# A nanobody against a bacterial YdhG-like protein

The nanobody covers a patch of a bacterial YdhG-like domain-containing protein where the C-terminal helix lies beside a short strand, the turn that follows it and a neighbouring loop. The surface mixes hydrophobic side chains with charged and polar ones.

Target sequence: MLEYLEKLPEKERIALDKLRSQVQSLVPMAEEGLSRGVPFYYYLGKRVVGFRSSKKHLSFFIMDGRVLKDFSDKLETFDHSSTVLRFTADKPLPEALIAQLVRARISEIDHQLTKKT

Starting nanobody: EVQLVESGGGLVQPGGSLRLSCAASGFTFSNSVMSWVRQAPGKGLEWVAVIFAVLGNTDYVDSVKGRFTISRDNAKKSLYLQMNSLRAEDTAVYYCARVKYYRYDNDGRTIDVRGQGTLVTVSS

A model of the two together, with the target as the first chain:
Amino acid sequence: MLEYLEKLPEKERIALDKLRSQVQSLVPMAEEGLSRGVPFYYYLGKRVVGFRSSKKHLSFFIMDGRVLKDFSDKLETFDHSSTVLRFTADKPLPEALIAQLVRARISEIDHQLTKKT
Amino acid sequence: EVQLVESGGGLVQPGGSLRLSCAASGFTFSNSVMSWVRQAPGKGLEWVAVIFAVLGNTDYVDSVKGRFTISRDNAKKSLYLQMNSLRAEDTAVYYCARVKYYRYDNDGRTIDVRGQGTLVTVSS
């Protein structure tokens, strides 16, 4: 994670480092890893969220589950798909929205794992 | 280093209640998925209840749903099991357990630390 961020231009690095810090606060036991070269957080062995800097935008990924699809009404004003929420360093994602999305994904993981008890 | 110490077991009549406690030490309790498991005489271990770390989501084996409540107090590093409407089939040694999930294991859950247990006997 840190090595990925160190290679970015300053604006993008600051924006993603802020996002990283928020995810770490919300999920203190999350493990950092890479999925096909993209940084992801893992909770209880499952992908939570990931992020990337591209030429024209930053990406916030929720690749597994249904969180972004289920949040579609709340995401009307954002550039999104069922797996990615796109933004720029100049127009960051609201912290309250990030918290809602991360918690929803954590809840999906908890419920997926309860089915196996 | 890592220790889990259960207490609160005893003899109780059917329909009675008990509250089990577990004191944890030697690890970051608030980051851990915790569970109660039990072993009835002559039987294997059975998962009773689980409580997740981040959101506090819980689940129970069907036979105890509506009767048992798992809870935690992260400040006191303690896990609890409130057992109501106890039945003879609830007779078992109850263990406090820390649970680990492996990244690549789809069935995922294993006990990596368990206490010595506390005996619950439900009998007339």

Numbering runs sequentially along each chain, not by an antibody scheme. The binder's CDR2 spans the patch from target M29, Y43 and L44 to the helix between R103 and T114. CDR1 rests on target M29 and L44, while CDR3 reaches from target Y42 and G45 to the chain's end at K116 and T117. All structures and binding outcomes here are computed, not measured. Each trial makes one replacement in the parent sequence, meaning the best design so far.

1. Introducing S30D is predicted to leave binding intact. S30 in CDR1 only grazes target M29, and the aspartate holds no steady contact. Elsewhere, binder R109 comes off target T117, at no evident cost. Position 30 seems too peripheral for the new charge to matter, and the parent sequence keeps its serine.

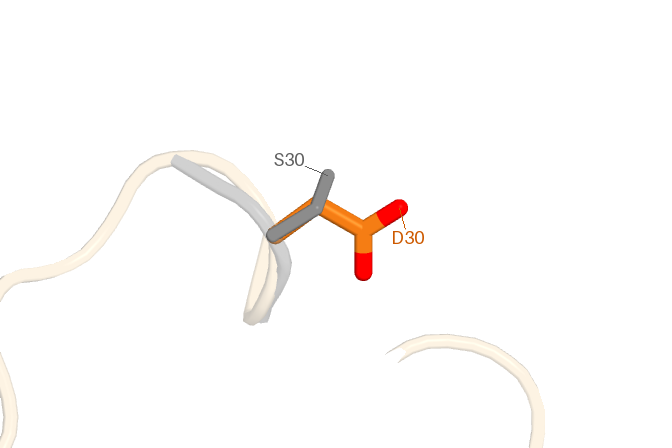
The S30D site, with the old side chain gray and the new one orange; target residues, blue in close-ups, are too distant to be drawn here. These views use one predicted model apiece and draw its polar contacts as dashes; the description keeps to bonds found in a majority of the models.

2. With R109F, predicted binding improves. The CDR3 arginine lies against target T117, whereas the phenylalanine only brushes it. A flexible cation has given way to an aromatic ring, but the contacts do not explain the gain. R109F is carried forward.

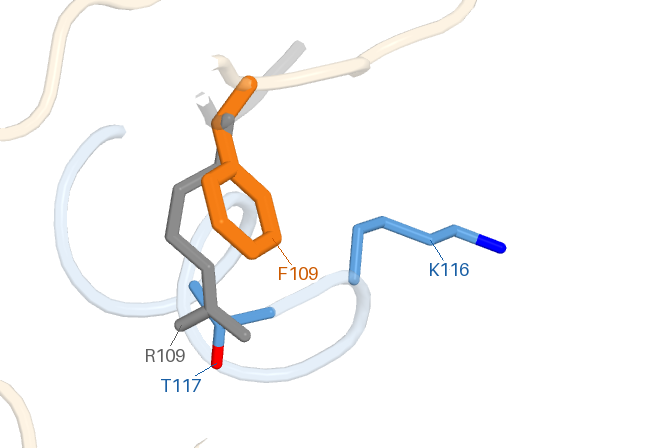
R109F beside target K116 and T117.

3. The modelled outcome of D107N is a loss in binding. D107 in CDR3 sits against target K116, and the asparagine keeps only a glancing contact. The two side chains are nearly the same size, so the likely cost is the negative charge next to the lysine. The aspartate stays.

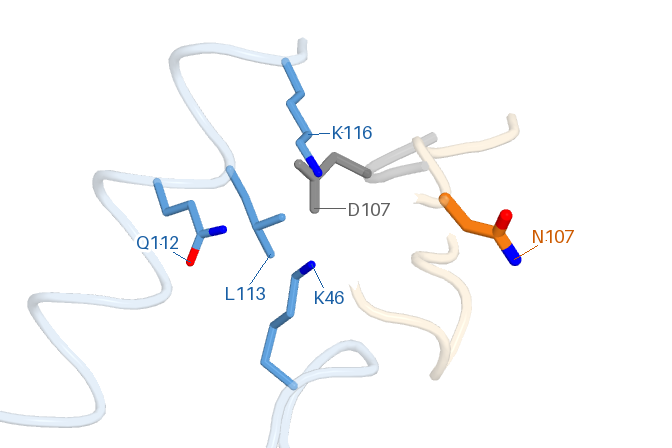
D107N with target K46, Q112, L113 and K116.

4. Computationally, the binder carrying A53P binds better than the parent sequence. The CDR2 alanine scarcely reaches target M29 and Y43. Proline settles against both, and the backbone at this position gains a hydrogen bond to Y43, although binder V54 gives up its own contact with that tyrosine. The ring plausibly fills space that a methyl group leaves open, and it may also steady the loop in a shape suited to the hydrogen bond. A53P joins R109F in the parent sequence.

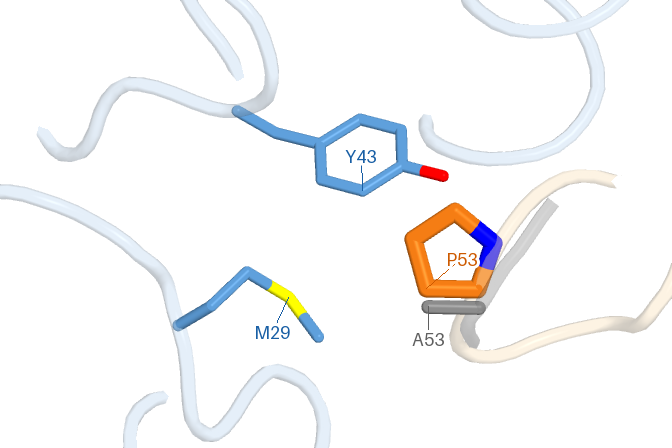
A53P beside target M29 and Y43.

5. Predicted affinity for D107N, now made with P53 present, stays about the same. In this parent sequence D107 only skims target K116, and the asparagine has no lasting contact. Read alongside trial 3, this suggests that the charge matters only when the loop holds it close to the lysine. The replacement is not kept.

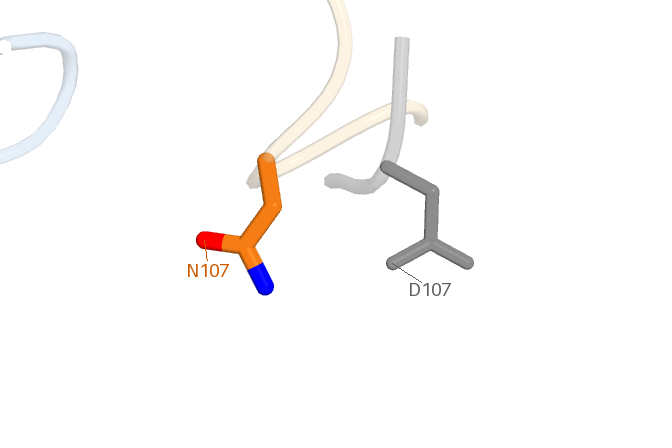
D107N, with the old binder laid onto the new pose and no target residue near enough to draw.

6. Restoring arginine with F109R is expected to leave binding much as it is. F109 now rests on target T117, and the arginine trades that for a hydrogen bond to the backbone of target K116. One interaction may compensate for the other. The advantage of phenylalanine in trial 2 does not show in this background, but the parent sequence retains it.

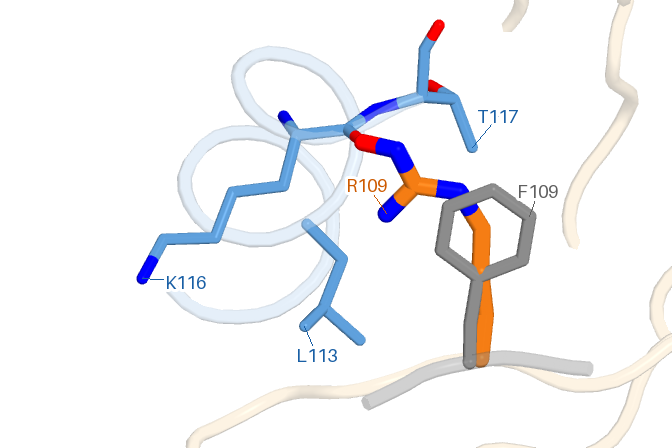
F109R with target L113, K116 and T117.

7. With F109P, predicted binding suffers. Proline loses the contact with target T117, and the effect spreads along CDR3: binder Y101 leaves target L44, and binder R103 no longer lies against target Y42 and G45. Proline restricts the backbone and has no amide hydrogen, so it probably reshapes the loop here. The residue that suits CDR2 position 53 fits poorly at 109, and F109 stays.

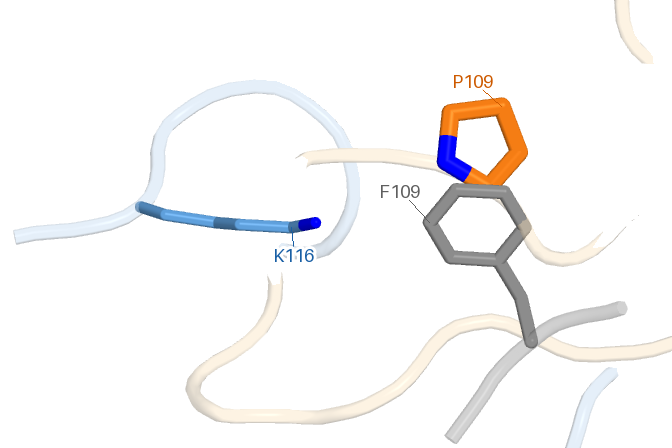
F109P near target K116, with the old binder laid onto the new pose.

8. The computed outcome of Y102K is essentially no change in binding. Tyrosine and lysine alike make only slight contact with target G45. Although its CDR3 neighbours on both sides engage the target, this side chain appears to contribute little, which would explain why such different chemistry is tolerated. Y102 is retained.

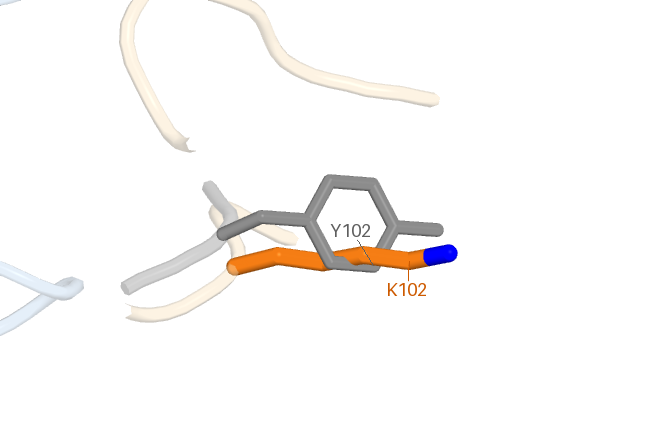
The Y102K site, with no target residue close enough to draw.

9. In the model, the binder carrying G108D binds comparably to the parent sequence. Neither residue at this CDR3 position holds a contact with the target. The adjacent binder D107 comes to rest on target L113, which suggests a small adjustment of the loop that brings no net benefit. The glycine stays.

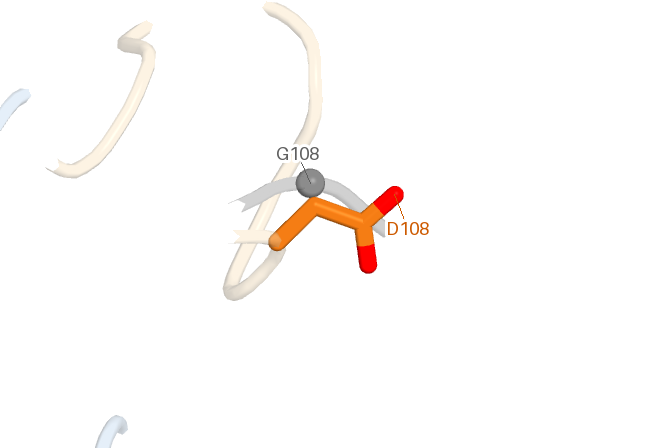
The G108D site, with no target residue within drawing range.

10. Predicted affinity for the F109Y variant is about level with the parent sequence. With the added hydroxyl, the ring no longer sits on target T117 and just brushes target K116. Close packing between position 109 and the target's last residue therefore looks dispensable. The replacement is not adopted.

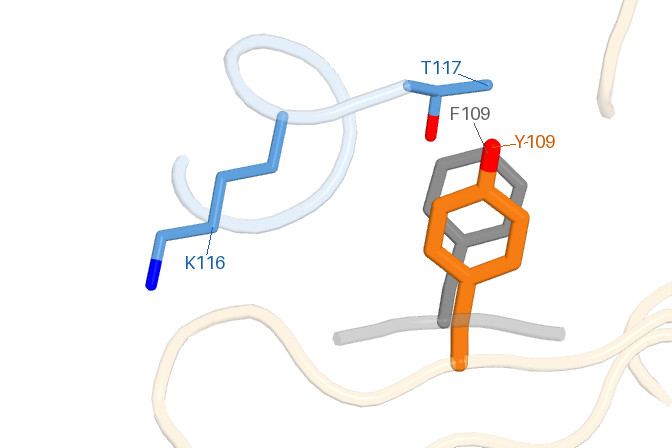
F109Y beside target K116 and T117.

11. Introducing F109N is predicted to preserve binding. The smaller, polar asparagine only grazes target T117, while binder D107 gains a hydrogen bond to target Q112 that may offset the reduced packing. Since arginine, tyrosine and asparagine all serve here, the loss with proline is more readily attributed to the backbone than to the missing aromatic ring. F109 remains.

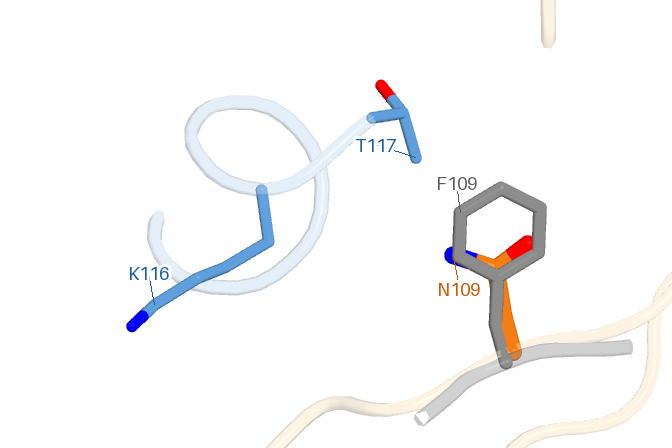
F109N beside target K116 and T117.

12. With N31D, modelled binding is largely unaffected. Both side chains lie against target M29 from CDR1. They have nearly the same shape, and methionine offers no charge for the carboxylate to pair with, so the contact probably depends on simple packing. The parent sequence keeps N31.

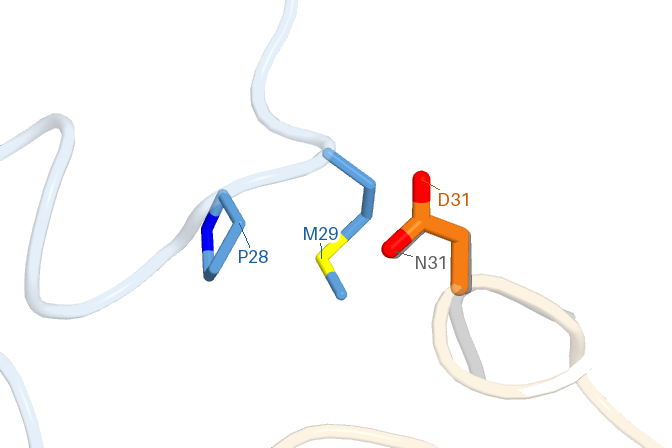
N31D with target P28 and M29.

13. The predicted outcome of N106Q is no appreciable change in binding. N106 in CDR3 hydrogen-bonds to target K46 and makes a backbone hydrogen bond to target K116. Glutamine, longer by a methylene, loses both and only just reaches K46. The contacts do not explain this tolerance, though exposed hydrogen bonds often add little because water competes for them. N106 stays.

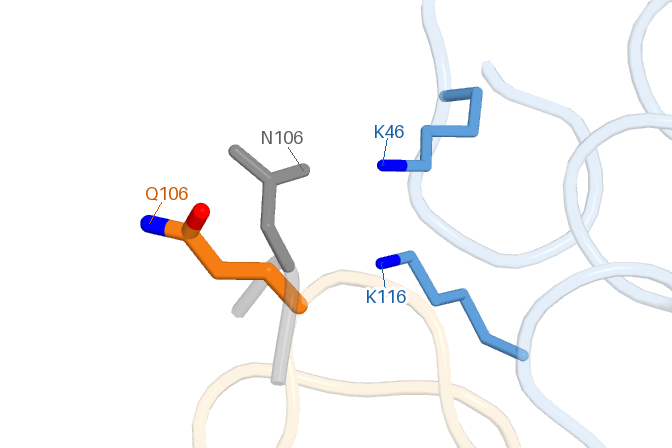
N106Q with target K46 and K116.

14. Computationally, the binder carrying R103Y binds less well than the parent sequence. The CDR3 arginine lies against target Y42 and G45 and hydrogen-bonds to Y42. Tyrosine keeps G45 and picks up target K46, but it loses Y42, and binder Y101 comes away from target L44. Arginine's long, flexible chain and hydrogen-bonding tip seem to fit this edge better than a rigid ring does. Contacts with Y42 and L44 also disappear in trial 7, which supports a role for them in anchoring CDR3. The arginine is retained.

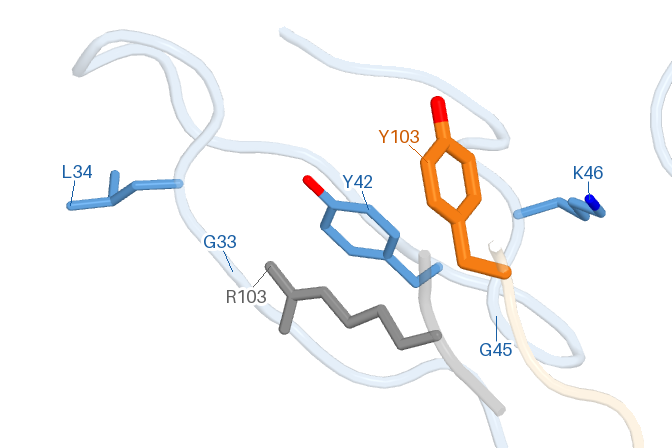
R103Y with target G33, L34, Y42, G45 and K46.

15. Predicted affinity for the N31L variant stays about the same. Leucine keeps the CDR1 contact with target M29 and extends to target P28, but binder P53 loses its packing against target Y43. The added hydrophobic contact may simply be cancelled by that loss. The parent sequence is unchanged.

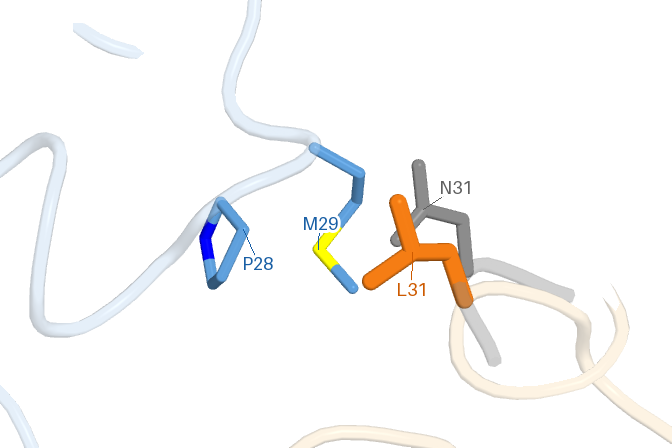
N31L with target P28 and M29.

The best design of the series carries A53P and R109F. It is predicted to bind far better than the starting nanobody, and its interface is modelled with confidence.

Final sequence: EVQLVESGGGLVQPGGSLRLSCAASGFTFSNSVMSWVRQAPGKGLEWVAVIFPVLGNTDYVDSVKGRFTISRDNAKKSLYLQMNSLRAEDTAVYYCARVKYYRYDNDGFTIDVRGQGTLVTVSS

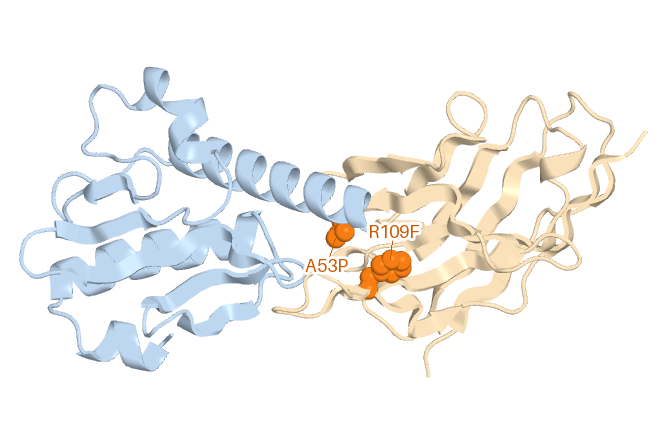
The whole final complex, with the target pale blue, the binder pale orange and the side chains that differ from the start as orange spheres.

For this target, the predictions favor a largely hydrophobic CDR2, with proline at binder position 53 against target M29 and Y43. Around it, binder F52 covers target L44, D110, L113 and T114, binder V54 and L55 meet target I106, and binder N57 hydrogen-bonds to target D110. Binder V33 and Y101 also close in on target L44. These surrounding positions are not varied, so their importance is inferred from the modelled contacts.

In CDR3, the predictions favor arginine at binder position 103, engaging target Y42, and aspartate at 107 when it lies against target K116. Phenylalanine is a sound choice at binder position 109, although arginine, tyrosine and asparagine do about as well once P53 is present. Binder positions 30, 31, 102, 106 and 108 tolerate the replacements tried without benefiting from them. The changes to avoid are proline at 109 and tyrosine at 103, both of which loosen CDR3's modelled hold on target Y42 and L44.